User: An aspartate in a loop of the carnitine operon protein CaiE sits against the CDR2 of a nanobody. What are the two sequences?

The CaiE target, possibly just one domain, is: MFQIGHGAIIHGCVIGENVIIGMNSTILNDAIIGNDSIVGAGSVVTEGKKFPDRSLILGTPGKVIRELTDEKIRQNALVYVELAKQSQFSISK

The starting nanobody is: QVQLVESGGGVVQAGGSLRLSCAASGSTSSIDGMAWYRQAPGNVRRLVAAITRRKGITNYEDSVRGRFTISRDNAENTVSLQMNSLKPEDTAIYYCNVSYRDPSTGRYYNSWGQGTQVTVSS

Co-folded model of the target and the binder:
């Protein structure tokens, strides 16, 4: 799990493993996002919404557009690892 | 920073019950939600149950719905998982998790407990 810095707003929610939170998205209080999901850039997840695992969530308000494939879920994990390496490298230097 | 300590794991017969508890300490005022995850042998760690801080909204993985109950106690720094009608497939290491925001950096983090083993024998 990672936080996209300036622009994503995350407060009062539970976010599972291997989730990508898109830039400029907002996740409001009491939302629950299942594992292996993507919240698309600019989306707004409204208060109290529950999303199952493997959800592609887009829009304002955010809705499940489709279930993510096994390949896309693997790509999510690779993106998360790469961002973590970049952050650790930049911070330590 | 939030530190977590799980307790309540053990060995139980199928059909039995266990109650897991997780105590959070440290910078607990920033906790947004609490959860239990489990990792069965040979599998990745997956969300079992979650509860949000503000309204206590809960969610459960389908296989435990109706059998497990997540609750946050009156102190708001302890989360519990009541596990009823246990089955052998519930055997796993159970991890407590909290989601919180570091007020000094604004970054969103998860903290994990050390895990507590639950073994359900047939």

Advisor: That aspartate is target D30, in a site made of loops. The binder's CDR2 meets it and nearby I32, E47 and K50, while CDR1 and CDR3 reach the target's I10 to C13 stretch. Numbering is sequential along each chain, with no antibody scheme. All structures and binding effects here are computed, not measured. Each step is compared with the reference, the best design so far.

User: Suppose binder CDR2 takes T52I. Is that an upgrade?

Advisor: No, a predicted downgrade. T52 hydrogen-bonds to target D30 and rests against D30 and I32. Isoleucine has no hydroxyl to offer the carboxylate, a plausible cause, though the variant cannot be placed reliably on the target.

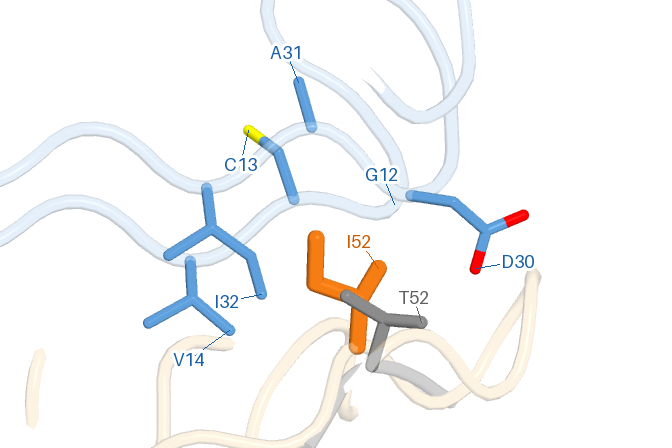
T52I, laid onto the earlier design's pose, with the old side chain gray, the new one orange and target residues, including D30 and I32, blue. Throughout, dashed lines are the polar contacts of just the one model drawn; only those that persist from model to model count as bonds in the text.

User: Does the binder gain or lose affinity with D32G in CDR1 plus S99D in CDR3?

Advisor: It is predicted to lose affinity. Binder D32 hydrogen-bonds to the backbone of target G12, and S99 grazes target C13, V14 and I15. The mutations remove one side chain and put a charge beside uncharged residues, but the resulting pose is uncertain and neither can be singled out.

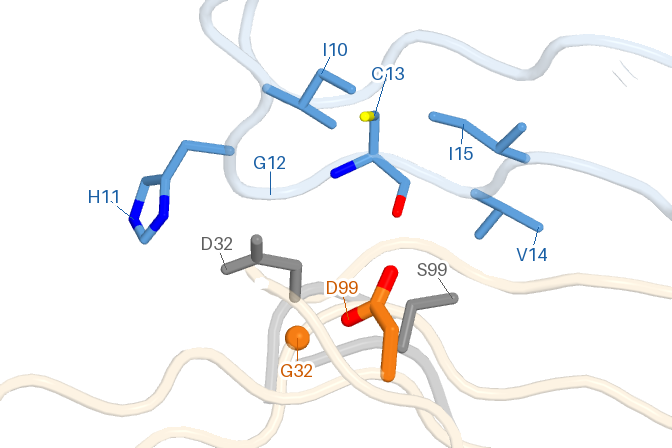
D32G and S99D beside target residues I10 to I15.

User: After I57N in CDR2, does binding go down?

Advisor: No, predicted binding stays level. I57 leans on target D30; asparagine keeps that contact and hydrogen-bonds to the backbone of target D30 and G48. Elsewhere, binder D32 loses its bond to G12 and framework W112 leaves target E17, so gains and losses may cancel. We keep I57.

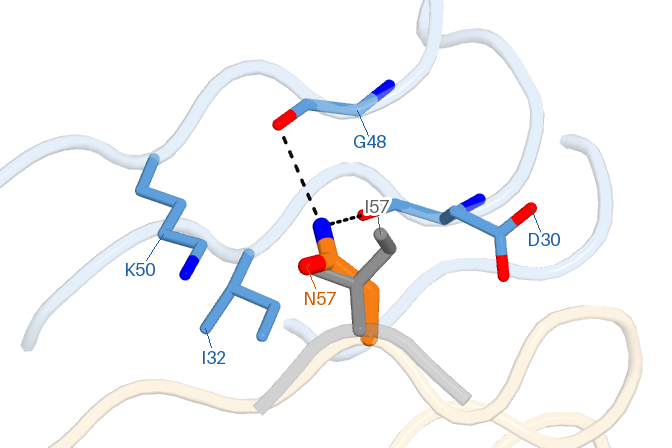
I57N with target D30, I32, G48 and K50.

User: Would D32H together with I57T be an upgrade?

Advisor: No, the prediction is a downgrade. Histidine replaces the aspartate bonded to target G12, and a smaller, polar threonine replaces the isoleucine against target D30. With two mutations and no dependable pose, the cause stays open.

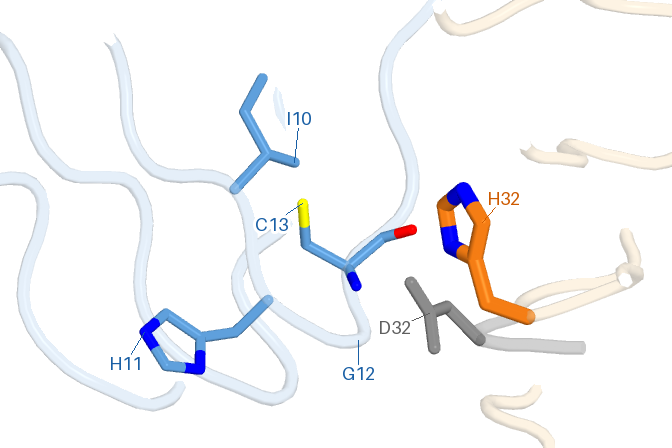
D32H near target I10, H11, G12 and C13.

User: Does K55H in CDR2 gain or lose affinity?

Advisor: It loses predicted affinity. K55 lies along target D30, bonds to it through its own backbone and forms a salt bridge with target E47. Histidine is shorter and mostly neutral, so it may suit this acidic patch less well. Its contacts are too uncertain to describe.

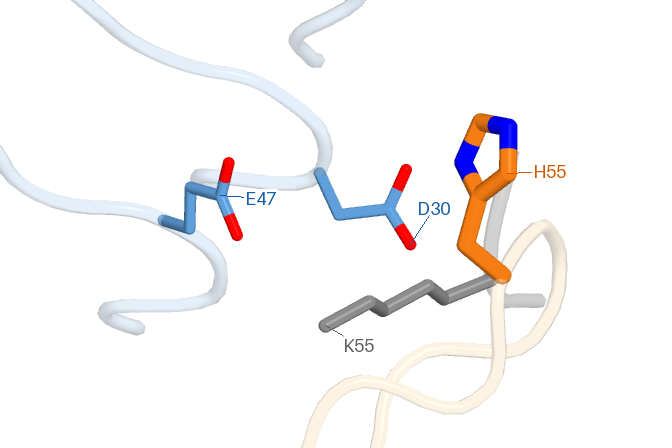
K55H with target D30 and E47.

User: With I57V and, in CDR3, Y108K, does binding go down?

Advisor: No, predicted binding goes up by a large margin, and this becomes the reference. Valine keeps isoleucine's contact with target D30. Lysine, like tyrosine, touches target I10 and bonds to the C13 backbone, and now also lies against C13.

The wider interface shifts too. Binder L47 meets target G16, N59 bonds to the target F51 backbone, and E61 comes near the like-charged target D53. Binder D32 loses its bond to G12, and Y37 and W112 leave target E17. This step cannot divide the credit between the mutations.

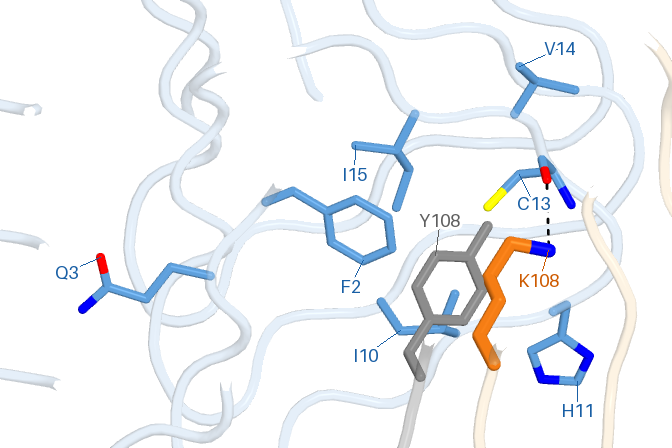
Y108K among target F2, I10, H11 and C13.

User: Suppose CDR2 takes N59W. Is that an upgrade?

Advisor: Yes, a predicted upgrade, and we carry it forward. N59 touches target I32 and K50 and bonds to the F51 backbone. Tryptophan keeps the bond and spreads across I32, G34 and D53. Binder V57 also reaches I32, though K108 eases off target C13. The indole probably helps by covering more surface while still donating a hydrogen bond.

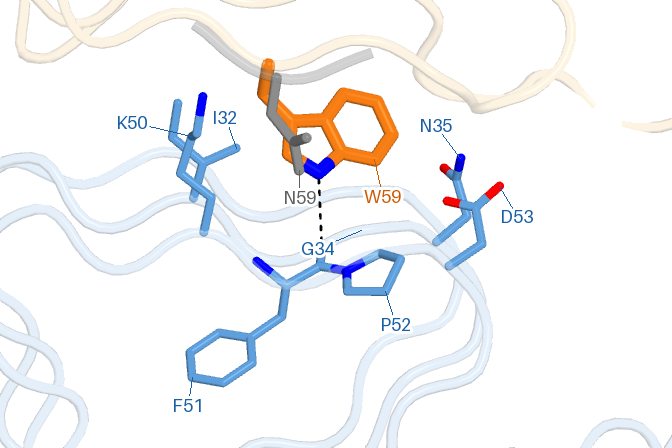
N59W with target I32, G34, K50, F51 and D53.

User: Does the reversal K108Y gain or lose affinity?

Advisor: It loses affinity in the prediction, so K108 stays. Both residues touch target I10 and bond to the C13 backbone, but tyrosine misses lysine's contact with target F2, and binder R101 slips off target H11. A slim, flexible chain may fit here better than a ring. This suggests lysine contributes to the earlier paired gain.

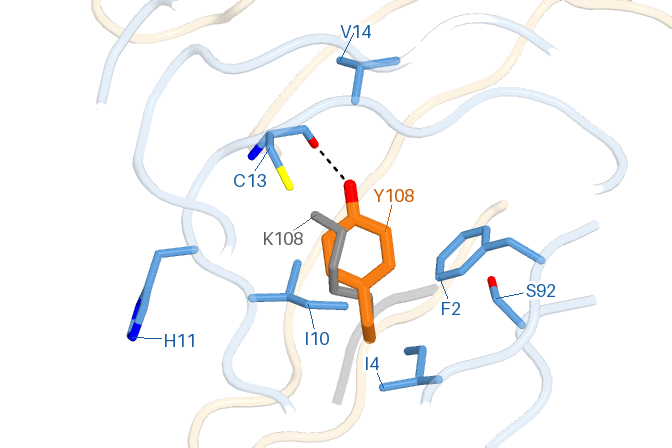
K108Y with target F2, I10, H11 and C13.

User: After N110Y in CDR3, does binding go down?

Advisor: No, it is predicted to stay level. N110 only brushes target F2. Tyrosine settles against F2 and bonds to the target I15 backbone, while binder W112 meets target K93. The contacts don't explain why these additions bring no benefit, and we keep N110.

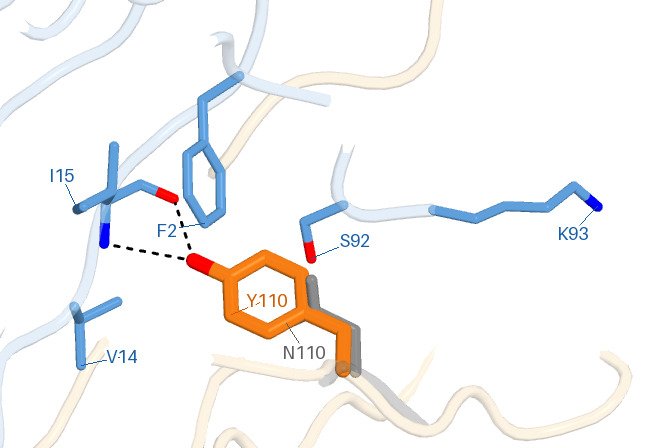
N110Y near target F2, I15 and K93.

User: Would W59F be an upgrade?

Advisor: No, a computed downgrade. Phenylalanine still covers target I32 and G34, but loses the D53 contact and the bond to the F51 backbone. Its ring is smaller and has no NH, so the advantage of W59 likely involves reach and hydrogen bonding as well as aromatic character.

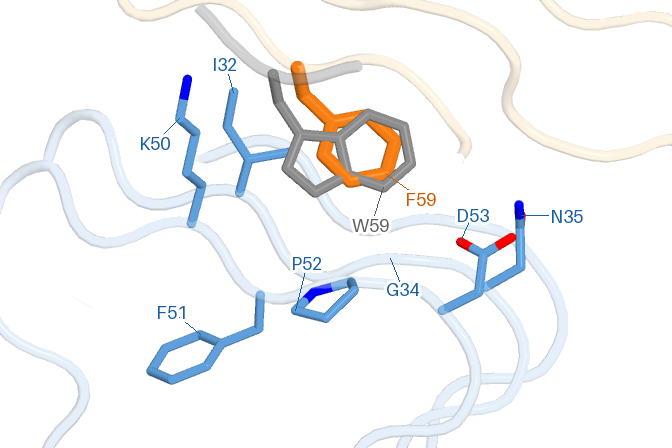
W59F with target I32, G34, F51 and D53.

User: On the present reference, does K55H gain or lose affinity?

Advisor: It loses a great deal of predicted affinity. Histidine keeps the backbone bond and contact with target D30 and even adds a hydrogen bond to it. However, the salt bridge to target E47 goes, as does the one from binder R54 to D30. An extra hydrogen bond apparently cannot replace a long, positive side chain here.

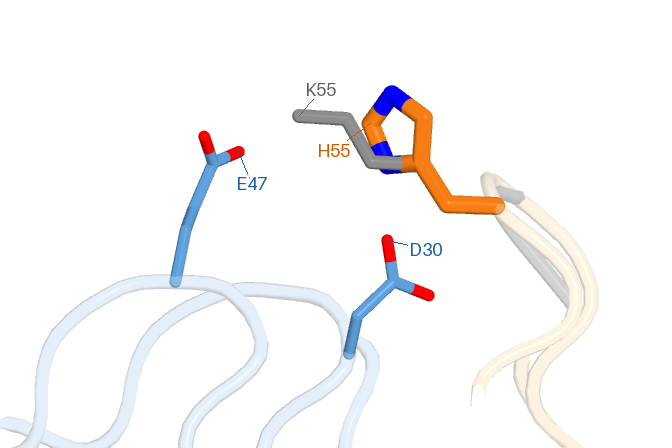
K55H beside target D30 and E47.

User: With V57T plus K108Y, does binding go down?

Advisor: Yes, predicted binding falls sharply. V57 touches target D30, I32 and K50; threonine, similar in shape but polar, loses D30. Tyrosine keeps lysine's contacts and adds one with target C13, and binder Y37 regains target E17, but binder R101 loses its bond to the I10 backbone and its contact with H11. The drop exceeds that of K108Y alone, hinting that threonine adds to the cost.

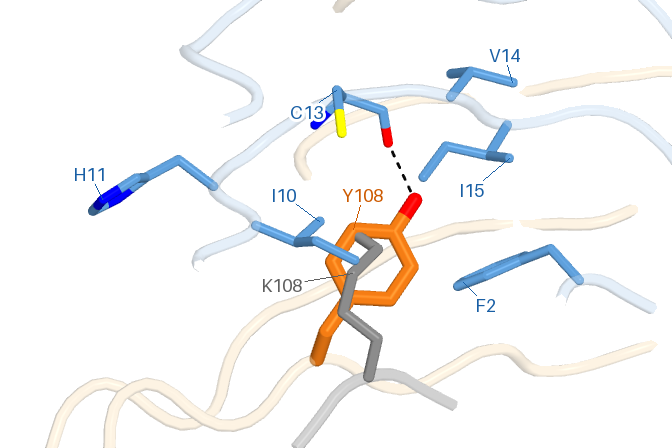
K108Y with target F2, I10, H11 and C13.

User: Suppose we combine D32K with R107Q in CDR3. An upgrade?

Advisor: No, more of a wash in the prediction, and neither is kept. Lysine touches target G12 as aspartate does. R107 only skims target I91, and glutamine finds no lasting partner. Binder L47 gains target V14 and S99 bonds to the C13 backbone, while R54 leaves target N29. Both positions may be tolerant, or their effects may offset.

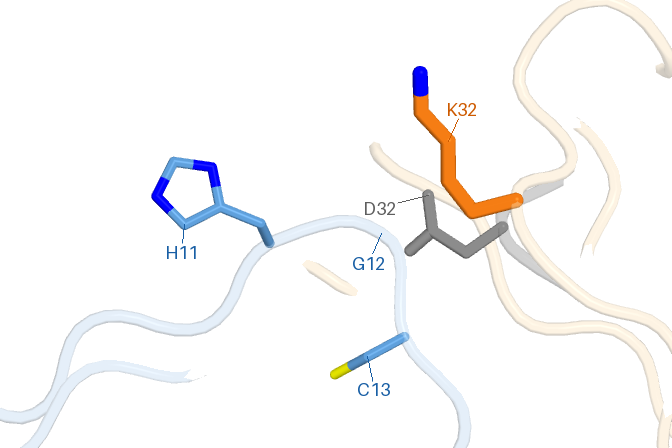
D32K near target H11, G12 and C13.

User: Does T52V gain or lose affinity?

Advisor: It is predicted to lose heavily. Valine has nearly threonine's shape and still touches target D30 and I32, but cannot hydrogen-bond to D30. Binder K55 also loses its backbone bond and contact with D30, while R54 shifts from target N29 onto D30. The hydroxyl seems to hold this part of CDR2 in position, which fits the T52I result too.

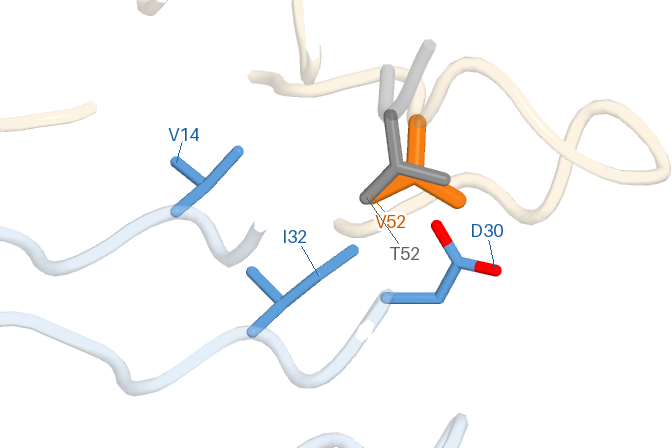
T52V with target V14, D30 and I32.

User: After R54K in CDR2, does binding go down?

Advisor: No, computed binding holds level, and R54 stays. Arginine touches target N29 and forms salt bridges with D30 and E47, whereas lysine only grazes N29 and D30. Those bridges seem dispensable, perhaps because a positive charge remains near the acids.

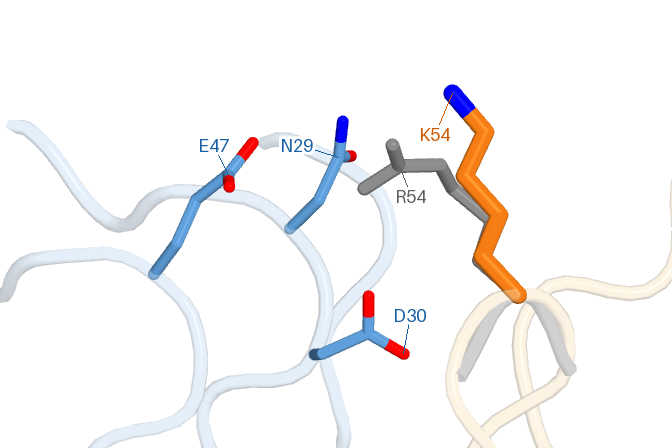
R54K with target N29, D30 and E47.

User: Would V57R with K108Y be an upgrade?

Advisor: No, a large predicted downgrade. Arginine touches target D30 and G48 but gives up valine's contacts with I32 and K50. Tyrosine retains lysine's contacts, though binder R101 again leaves target H11. This is worse than K108Y alone, so a long, charged residue beside target K50 may add a penalty, although V57R is not tested by itself.

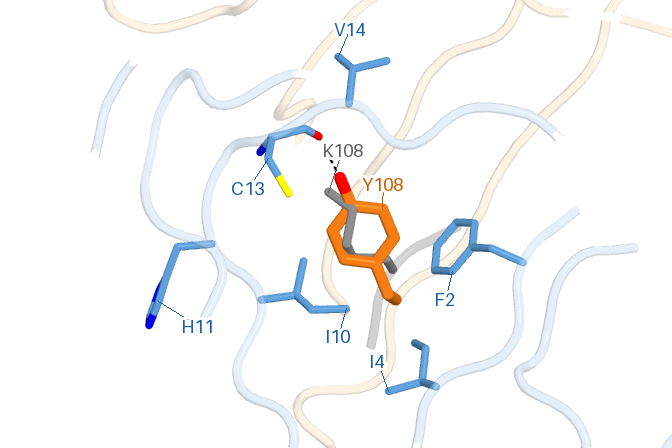
K108Y among target F2, I10, H11 and C13.

User: Does D32H alone gain or lose affinity?

Advisor: It gains predicted affinity and becomes the reference. Histidine touches target G12 just as aspartate does, while binder R101 leaves target H11 and K108 loses its bond to the C13 backbone. These contacts don't explain the gain. The earlier loss with D32H involves I57T and a different reference, which shows how little a pair reveals about either member.

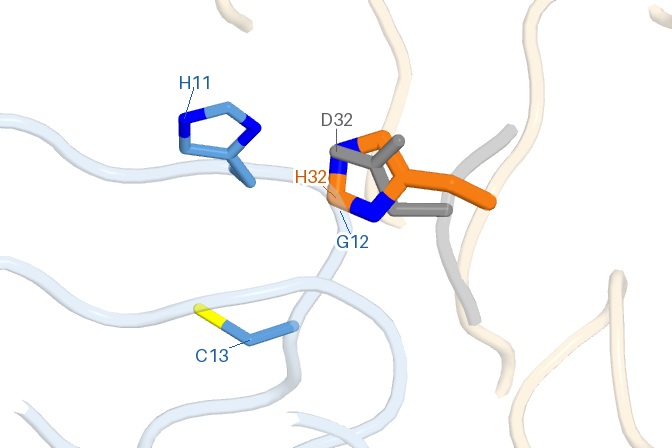
D32H beside target H11, G12 and C13.

User: With T52I and K108Y together, does binding go down?

Advisor: Yes, predicted binding drops steeply, and no trustworthy pose emerges. The pair removes the hydroxyl that bonds to target D30 and the lysine that now touches target I10 and bonds to its backbone. Each is unfavorable alone on an earlier reference, so both probably contribute.

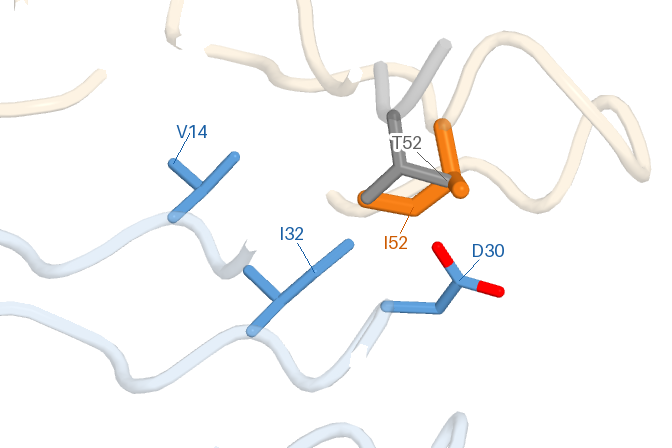
T52I with target V14, D30 and I32.

User: Suppose we try K55R. Is that an upgrade?

Advisor: No, a predicted wash, so K55 stays. Arginine keeps the backbone bond and contact with target D30 but loses the salt bridge to E47. That bridge alone therefore seems unable to explain the losses with histidine. A long, positive side chain near the acids fits all the results better.

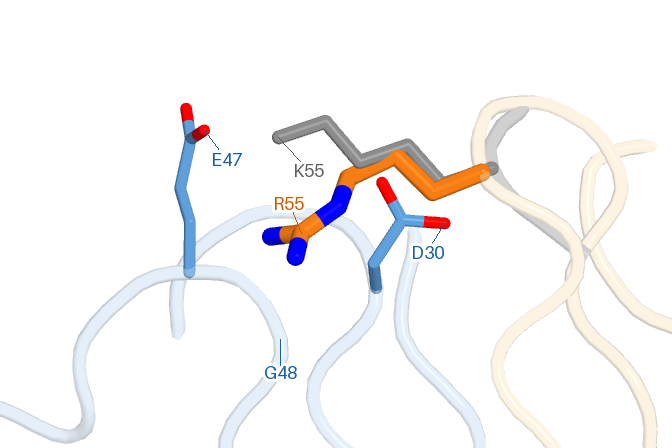
K55R with target D30, E47 and G48.

User: Which design is best overall?

Advisor: The one carrying D32H, I57V, N59W and Y108K. Its modelled interface is confident, and it is predicted to bind far better than the start.

Its sequence is: QVQLVESGGGVVQAGGSLRLSCAASGSTSSIHGMAWYRQAPGNVRRLVAAITRRKGVTWYEDSVRGRFTISRDNAENTVSLQMNSLKPEDTAIYYCNVSYRDPSTGRKYNSWGQGTQVTVSS

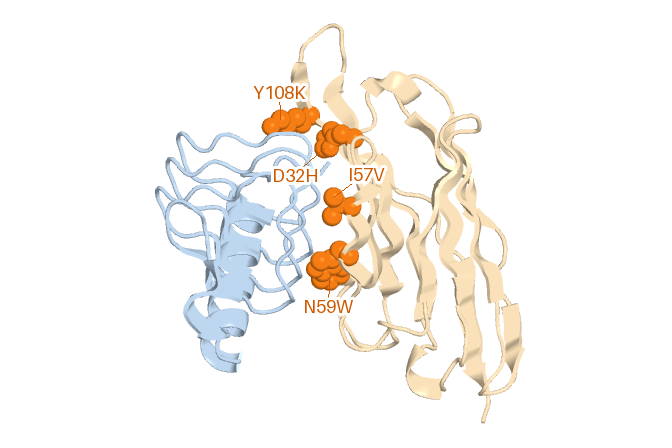
The whole final complex, with the target pale blue, the binder pale orange and side chains that differ from the start as orange spheres.

User: What does this target want from a binder?

Advisor: The predictions favor a CDR2 built around target D30 and I32. Binder position 52 wants threonine, with its hydroxyl bonded to D30, and position 55 wants lysine or arginine. Either of those also serves at 54. Tryptophan is favored at 59, where it covers target I32 and G34 and bonds to the F51 backbone. Compact valine sits well at 57, though its own contribution is never isolated.

Along the target's I10 to C13 stretch, the predictions favor lysine at binder 108 and histidine at binder 32, the latter for no clear structural reason. The framework lends support, with binder R46 bridging to target D36 and D53, but no mutation tests it.

They argue against valine or isoleucine at 52, histidine at 55, phenylalanine at 59 and tyrosine at 108, and more tentatively against threonine or arginine at 57. Extra contacts alone are a poor guide, since those of N110Y leave predicted binding unchanged.